# A nanobody against a Brevibacillus DUF960 protein

The nanobody covers a patch of mostly hydrophobic strand residues on a DUF960 domain-containing protein from Brevibacillus. Around this patch lie loops carrying acidic side chains, a histidine and the tyrosine that ends the target sequence.

Target sequence: MEARKMFSTDRYVTRGVNEVVPIELQRMLWSILEKRQVRGDQLDHLQIFELSAEWVDGEPLQKVLNRQEQPFHEEVIYVDHTENLAIGVTVWIIDSGTYSTALLPEEY

Starting nanobody: QLQLVESGGGLVQAGGSMRLSCAASGTIYGYLMGWHRQAPGKQRELVAKILDSYPLYDDSVKGRFTISRDNTKNTVYLQMNSLKVEDTAVYYCAAWEPPREPPDYWGQGTQVTVSS

This is the structural model for those sequences.
Amino acid sequence: MEARKMFSTDRYVTRGVNEVVPIELQRMLWSILEKRQVRGDQLDHLQIFELSAEWVDGEPLQKVLNRQEQPFHEEVIYVDHTENLAIGVTVWIIDSGTYSTALLPEEY
Amino acid sequence: QLQLVESGGGLVQAGGSMRLSCAASGTIYGYLMGWHRQAPGKQRELVAKILDSYPLYDDSVKGRFTISRDNTKNTVYLQMNSLKVEDTAVYYCAAWEPPREPPDYWGQGTQVTVSS
């Protein structure tokens, strides 16, 4: 029941997300959910992505913390070779059934 | 169609507390739930809204009001503390699909009257 396909139909992105999150990173956020769906994770309707940087050998590495409340899940993903970092940004992705939306928390 | 029924309103002295409840006819999982109020001669205004565990409050009530929800009971609550005369209004429960505005469903409202 909870393993049905989510986040896979019409996908929308707010202007706020487009302005602060590079398109390749946006695609990664959706890909993270797709991978979790394929591996059988139970996905919550609200997915939270906290975007930050971690410095490794003098190079900034894009860090993505994906979390959800029900069931509780937290996972850190590092994105290699990112020139345009998104730092101090939180993105929400909400599945509304027939469509999904990526937005900034202040936009709900 | 989701039906919303508010309860818990009434008369209260300034400085007092009151708890409003909103019972939904079906699941509220996936809905943004909120409370609006309308004072006489004024437009209906957002008081508080909550998505899952993430509340957001109008500045006029921040620190005094707490919104919460119980998805297992399909119920939303508004705990109102340190009430002021200007909090007098009809309070409406609302539900909608985020991030859209305005709400898709409204209750009939419950009167809150704060006397000095």

All structures and binding effects described here are computed predictions, not experimental measurements. Residues are numbered sequentially along each chain, not by an antibody scheme. Each step makes one substitution in the template, meaning the best nanobody design up to that point.

## CDR3 over the strands

Step 1. What happens when Pro99 in the binder's CDR3 becomes leucine?

Result: With Pro99Leu, predicted affinity rises. The proline rests against the target's Thr101 and Leu103, and leucine keeps these contacts while also reaching target Tyr108. Elsewhere, binder Arg100 gains a hydrogen bond to target Tyr99, and binder Leu51 loses contact with target Leu46. A longer nonpolar side chain probably covers this part of the strands more fully. Leu99 enters the template.

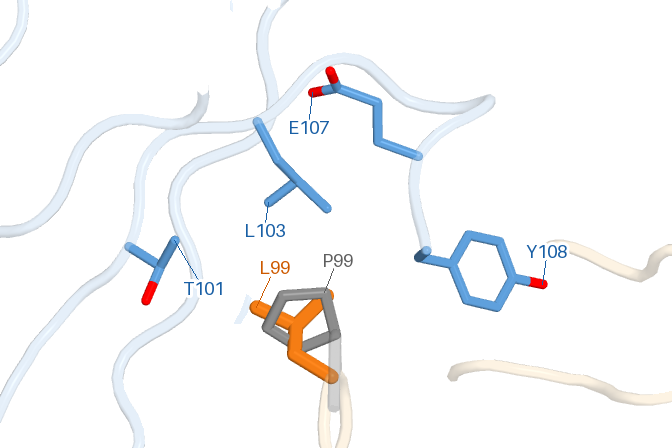
Binder substitution Pro99Leu, with the old side chain in gray, the new one in orange, and target Thr101, Leu103, Glu107 and Tyr108 in blue. Here and below, any dashes link polar atoms that lie close in one sampled model; the text goes by what most predictions agree on, which may be fewer bonds.

## CDR2 at the target's Tyr108 and Glu69

Step 2. How does methionine fare in place of the binder's Lys49?

Result: Lys49Met is predicted to weaken binding greatly. Lysine lies against target Tyr108 and donates a hydrogen bond to its backbone, whereas the variant cannot be placed reliably on the target. Methionine has a similar shape but no amino group, which suggests that the polar tip matters. Lys49 stays.

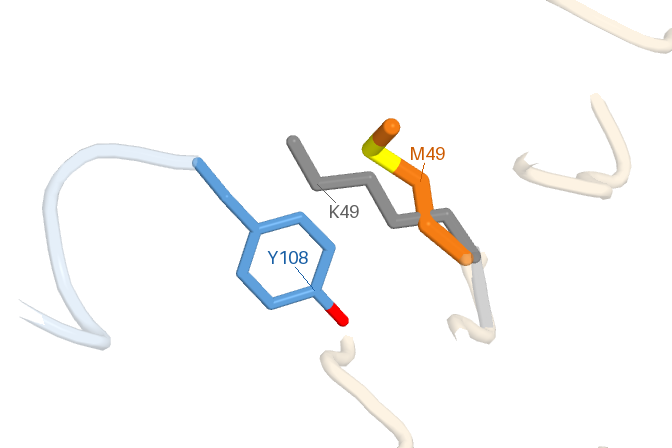
Lys49Met near target Tyr108, with the variant laid onto the template's pose.

Step 3. What is the effect of phenylalanine in place of binder Ile50?

Result: Ile50Phe scores far below the template and is dropped. Isoleucine only grazes target Tyr108, yet the variant has no dependable binding arrangement. So slight a contact does not explain the loss, though the larger ring might disturb the shape of CDR2.

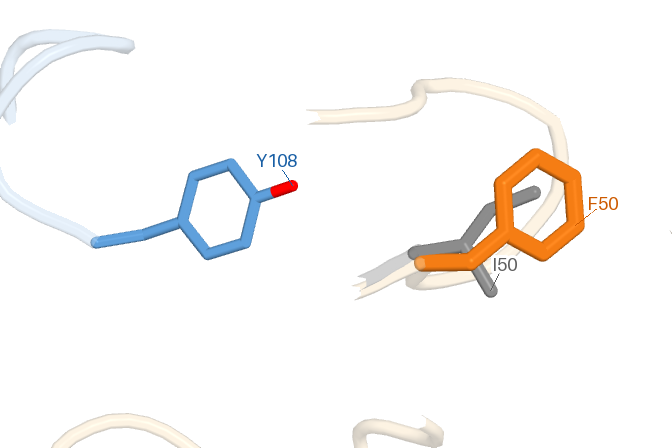
Ile50Phe superimposed on the template's pose, beside target Tyr108.

Step 4. What does tryptophan do at binder position 49?

Result: Lys49Trp is expected to reduce affinity sharply, so lysine remains. The packing and backbone hydrogen bond at target Tyr108 give way to an uncertain placement of the whole binder. Although tryptophan can stack with tyrosine, its rigid bulk probably cannot put a hydrogen-bond donor where lysine does.

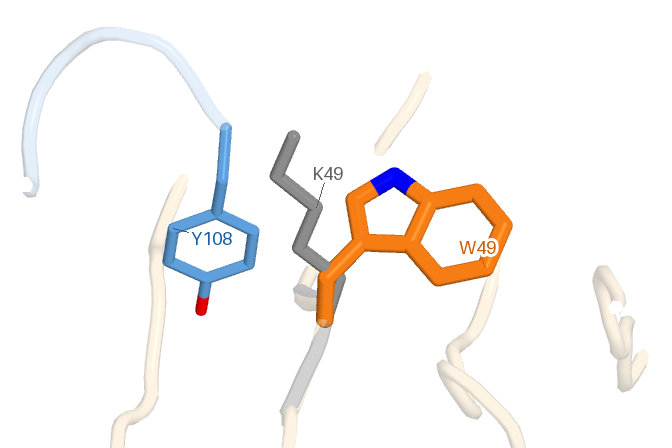
Lys49Trp and target Tyr108, shown in the template's pose.

Step 5. How does the design respond when binder Ser53 becomes histidine?

Result: The modelled interaction gets much weaker with Ser53His, which is not kept. Serine hydrogen-bonds to target Glu69, while the variant yields no trustworthy complex. Histidine can also donate a hydrogen bond, so the trouble may lie in the size and geometry of its ring.

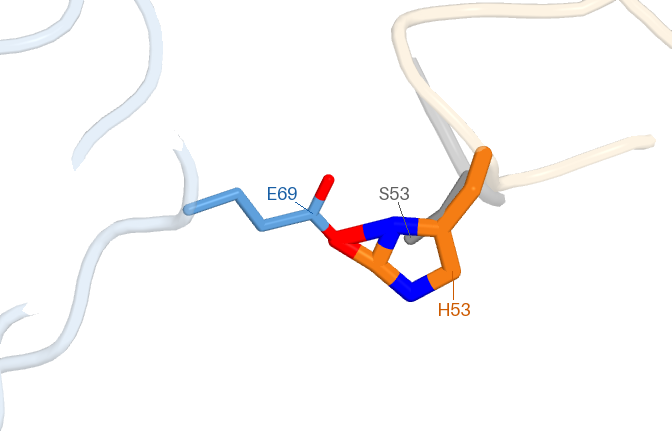
Ser53His beside target Glu69.

Step 6. What follows from exchanging binder Pro55 for tyrosine?

Result: Predicted affinity falls steeply with Pro55Tyr, and proline is retained. Pro55 makes only glancing contact with target Tyr108, and the variant's position on the target is unresolved. The contacts offer little explanation, but proline's restricted backbone may help orient its neighbours, binder Tyr54 and Leu56.

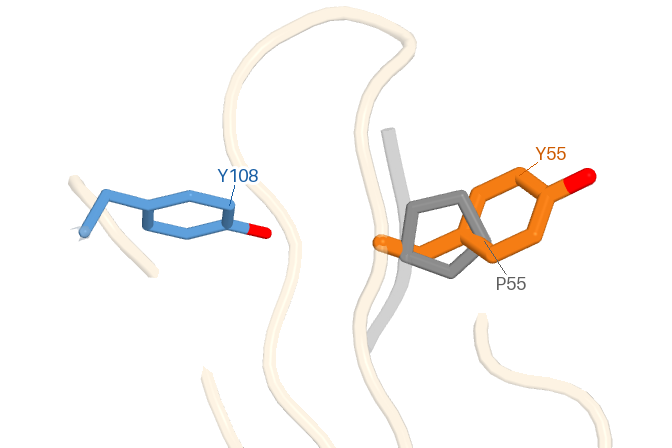
Pro55Tyr overlaid on the template's pose, with target Tyr108.

## CDR3 beside the target's Ser96 loop

Step 7. What happens when binder Glu97 is replaced by leucine?

Result: Glu97Leu is expected to enhance affinity. Glutamate merely brushes target Ser96, and leucine lightly touches target Ser96 and Tyr99. Meanwhile, binder Leu99 loses its contact with target Tyr108, and binder Arg100 loses its hydrogen bond to target Tyr99. These changes do not account for the gain, though removing a negative charge near an acidic target may help. Leu97 is carried forward.

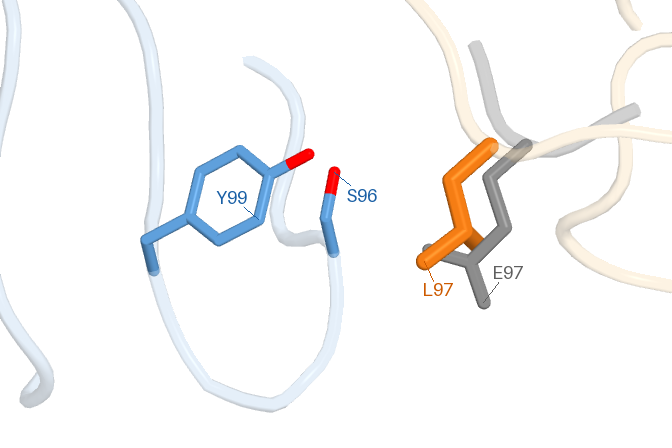
Glu97Leu with target Ser96 and Tyr99.

## CDR2 where the strands meet the acidic loops

Step 8. What does removing the hydroxyl from binder Tyr54 do?

Result: Tyr54Phe is predicted to strengthen binding and joins the template. Tyrosine sits against target Leu46, Ile48 and Trp92, and its hydroxyl hydrogen-bonds to target Arg67 and Glu69. Phenylalanine gives up those bonds, keeps the hydrophobic contacts and now rests against Glu69. The backbone hydrogen bond to target Tyr108 persists. The ring appears to be the useful part, and the hydroxyl's bonds may not repay the cost of taking it out of water.

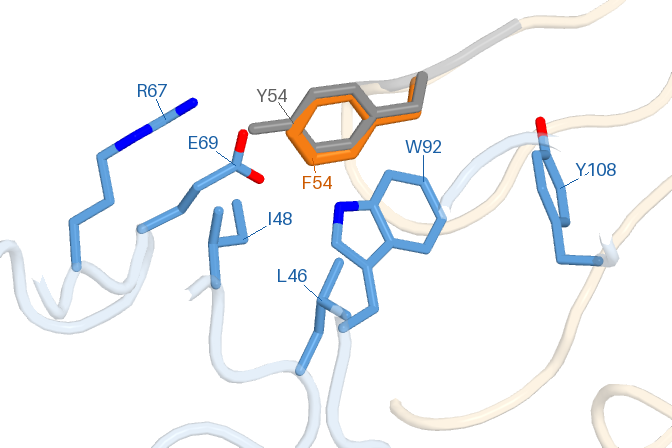
Tyr54Phe among target Leu46, Ile48, Arg67, Glu69, Trp92 and Tyr108.

Step 9. How does proline compare with the binder's Asp52?

Result: Asp52Pro scores far below the template, so aspartate stays. Asp52 lies close to the like charges of target Asp44 and Glu69, but it also presses against target His45 and hydrogen-bonds to it. With proline, no reliable binding mode emerges. Any relief from repulsion is probably outweighed by the missing hydrogen bond or by strain in the loop.

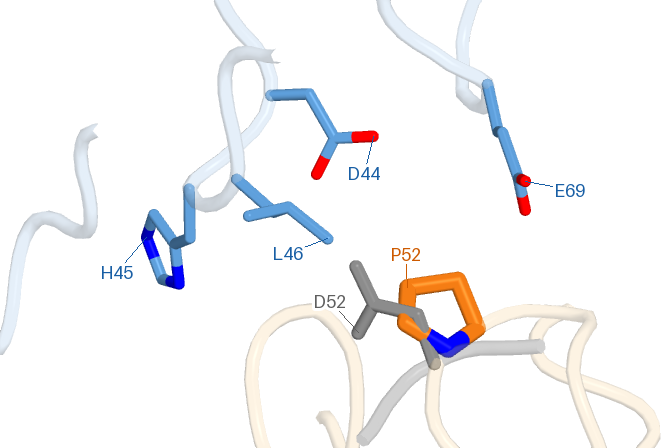
Asp52Pro with target Asp44, His45, Leu46 and Glu69.

## CDR1 and CDR2 along the target's loops

Step 10. What is the effect of shortening Leu32 in the binder's CDR1 to valine?

Result: With Leu32Val, the modelled interaction gets stronger, and the template takes on Val32. Either side chain lies against target Tyr108, so the contacts leave the difference unexplained. The compact, branched valine may simply fit more comfortably beside the ring.

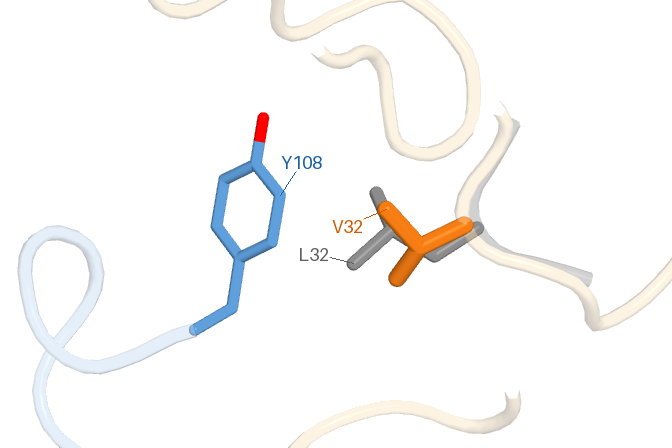
Leu32Val next to target Tyr108.

Step 11. What happens when binder Ser53 becomes glycine?

Result: Predicted affinity falls with Ser53Gly, and serine is kept. The hydrogen bond to target Glu69 is replaced by marginal contact. The penalty is smaller than with histidine, perhaps because glycine removes the hydroxyl without adding bulk.

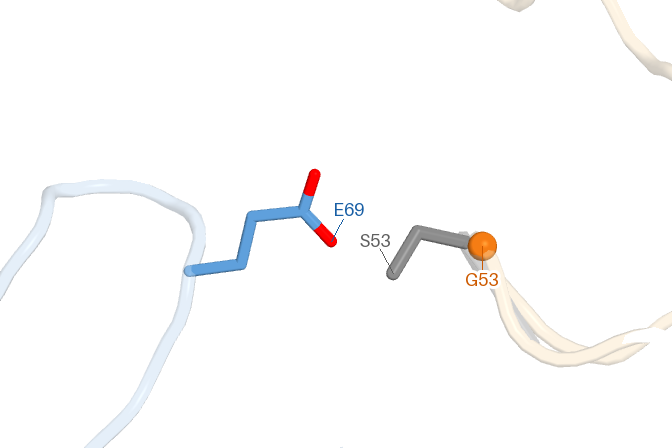
Ser53Gly near target Glu69.

Step 12. How does histidine fare at binder position 53 now that the template has gained Val32, Phe54 and Leu97?

Result: Ser53His is again expected to reduce affinity greatly and is set aside. Serine still hydrogen-bonds to target Glu69 in this template, while the variant has no convincing placement. The repeat suggests a local misfit that the intervening substitutions do not relieve.

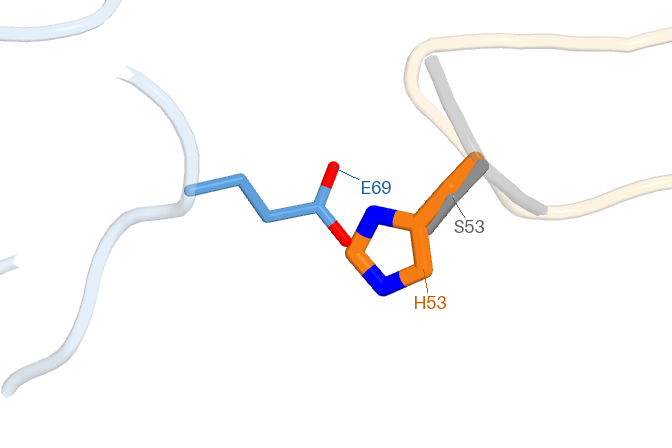
Ser53His laid onto the template's pose, with target Glu69.

Step 13. What does histidine do in place of binder Lys49?

Result: Lys49His makes the modelled interaction far weaker, and lysine stays. Where lysine packs against target Tyr108 and bonds to its backbone, histidine leaves the complex poorly defined. Histidine is shorter and mostly uncharged at neutral pH. Taken with methionine and tryptophan, it points to a need for a positive hydrogen-bond donor on a long, flexible chain.

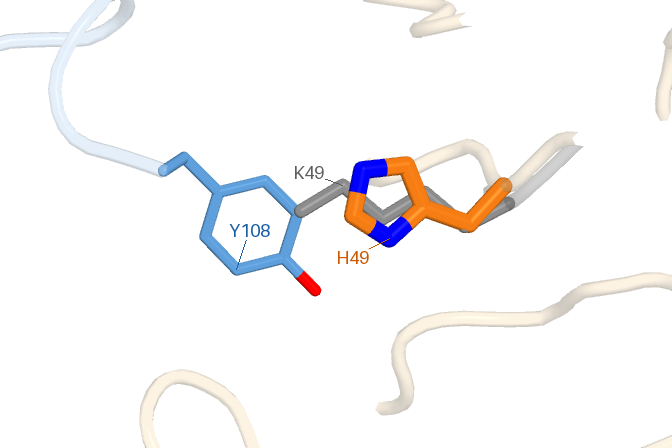
Lys49His beside target Tyr108.

Step 14. How does the design respond to serine in place of Tyr29 in the binder's CDR1?

Result: Tyr29Ser is predicted to weaken binding substantially and is not adopted. Tyrosine lies against target His45 and hydrogen-bonds to that residue's backbone and to target Asp44. Serine makes no lasting target contact, and binder Arg100 also loses its packing with target Tyr99. Serine has a hydroxyl too, but it seems too short to span the gap.

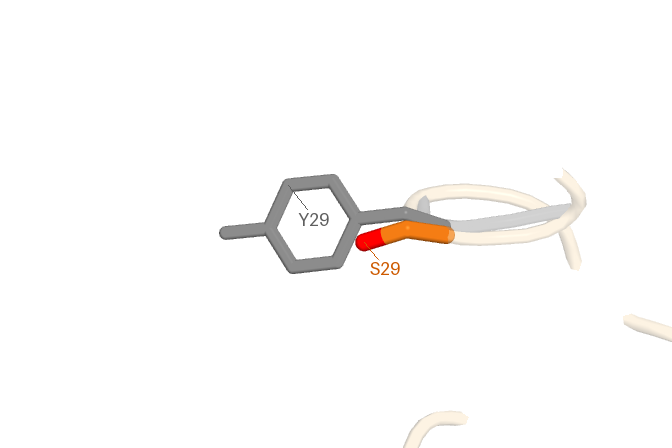
Tyr29Ser, with the earlier binder laid onto the variant's pose.

## CDR3 around the target's Tyr99

Step 15. What follows when binder Arg100 becomes serine?

Result: With Arg100Ser, predicted affinity falls a long way, so arginine is retained. Arginine lies against target Tyr99, which serine hardly reaches. Contacts at target Tyr108 also disappear: the packing of binder Val32, the hydrogen bond from binder Lys49 and the backbone hydrogen bond of binder Phe54. The long arginine side chain may therefore help seat the whole nanobody.

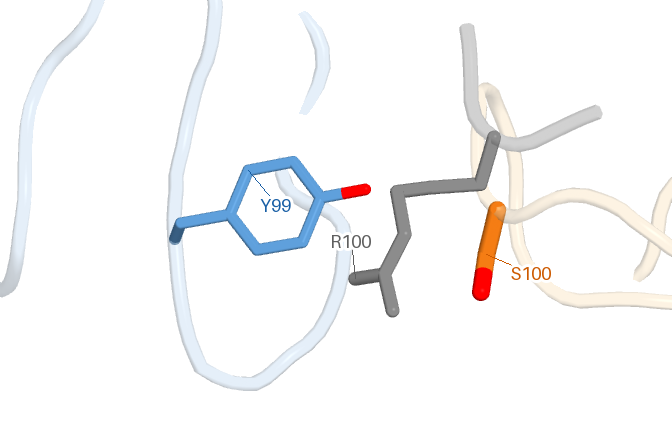
Arg100Ser with target Tyr99.

Step 16. What is the effect of phenylalanine in place of binder Pro98?

Result: Pro98Phe scores far below the template and is discarded. Proline rests on target Ile94, and its backbone hydrogen-bonds to target Tyr99. The variant cannot be positioned with any certainty. A large ring may crowd this spot, or CDR3 may depend on proline for its shape.

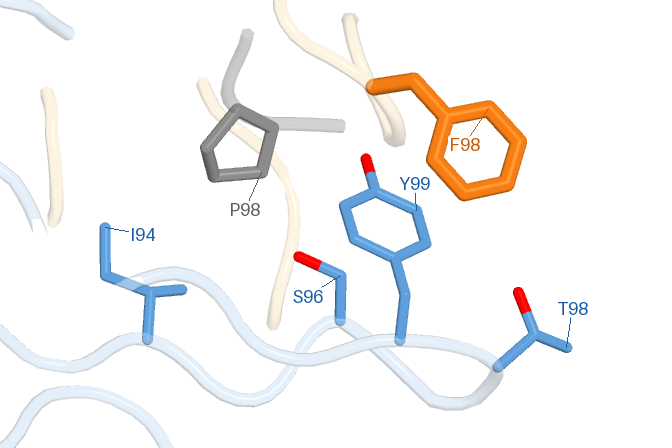
Pro98Phe in the template's pose, with target Ile94, Ser96, Thr98 and Tyr99.

Step 17. How does isoleucine compare with the binder's Leu97?

Result: Leu97Ile leaves predicted affinity about the same, and the template keeps leucine. Both isomers only skim target Ser96 and Tyr99. Binder Leu99 regains contact with target Tyr108, while binder Arg100 stops packing against target Tyr99. Branching seems to matter little at this peripheral position.

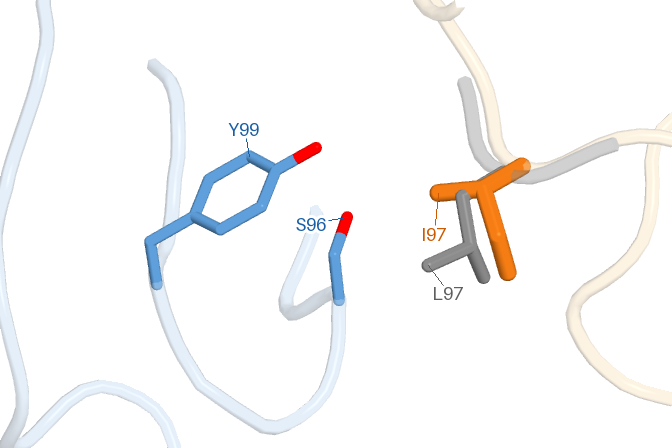
Leu97Ile near target Ser96 and Tyr99.

## CDR2 on either side of binder Phe54

Step 18. What happens when binder Leu56 becomes tyrosine?

Result: Leu56Tyr scores about level with the template and is not carried forward. Leucine sits against target Tyr108, whereas tyrosine only brushes it. Loosening this contact has little effect, which suggests that it contributes modestly.

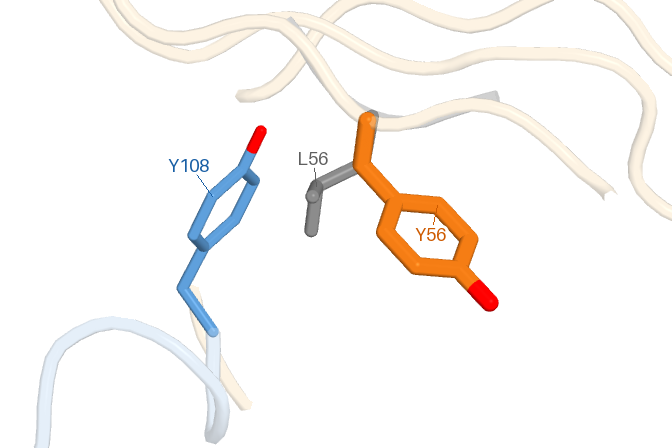
Leu56Tyr beside target Tyr108.

Step 19. What does lysine do in place of binder Ser53?

Result: Ser53Lys is expected to reduce affinity severely, so serine remains. Serine hydrogen-bonds to target Glu69, but lysine finds no stable partner on the target despite its positive charge. Binder Phe54 also loses contact with Glu69, as does binder Arg100 with target Tyr99. As with histidine, the side chain is probably too large for the geometry that serine satisfies.

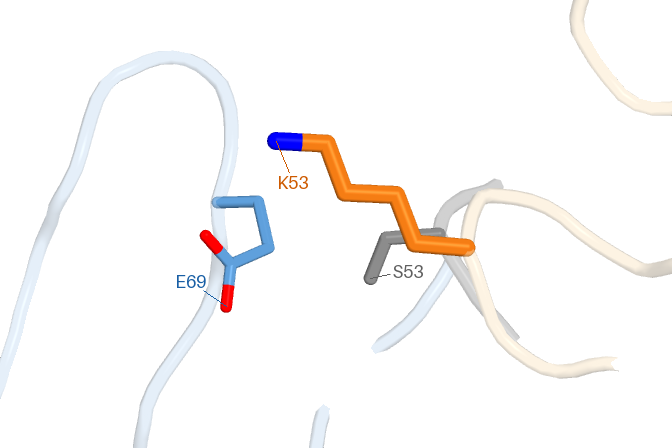
Ser53Lys with target Glu69.

## The whole interface

The best design is the template reached at step 10. It combines Leu32Val, Tyr54Phe, Glu97Leu and Pro99Leu, scores far above the starting nanobody and has a confidently predicted interface.

Final nanobody: QLQLVESGGGLVQAGGSMRLSCAASGTIYGYVMGWHRQAPGKQRELVAKILDSFPLYDDSVKGRFTISRDNTKNTVYLQMNSLKVEDTAVYYCAAWLPLREPPDYWGQGTQVTVSS

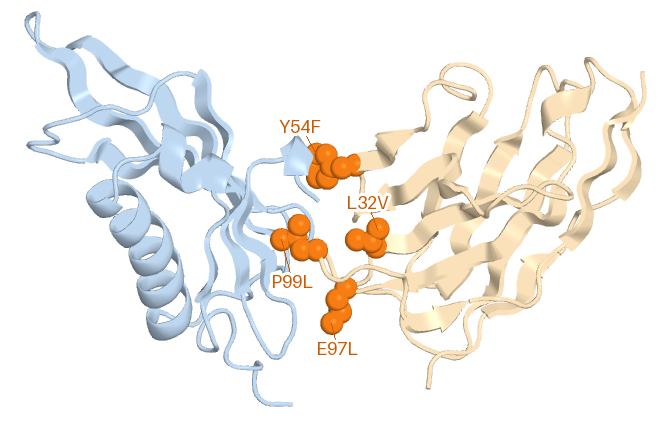
The final complex, with the target in pale blue, the binder in pale orange and the side chains that differ from the start as orange spheres.

## What this target wants from a binder

Over the strands, the predictions favor nonpolar side chains. Binder Phe54 covers target Leu46, Ile48 and Trp92, binder Leu99 covers target Thr101 and Leu103, and binder Pro98 sits on target Ile94. At the edge, binder position 97 does better with leucine than with glutamate, and isoleucine serves about as well.

At target Tyr108, they favor the binder's Lys49 for its backbone hydrogen bond, with a compact Val32 against the same residue. Binder Leu51 and Leu56 also pack there, although Leu51 is untested and position 56 tolerates tyrosine.

In the other loops, they favor side chains of matching reach: binder Tyr29 at target Asp44 and His45, binder Asp52 at His45, the small hydroxyl of binder Ser53 at target Glu69, and the long binder Arg100 against target Tyr99.

On the binder, the predictions argue against replacing Lys49, enlarging or removing the side chain of Ser53, shortening Tyr29 or Arg100 to serine, placing proline at position 52, and putting aromatic rings at positions 50, 55 or 98.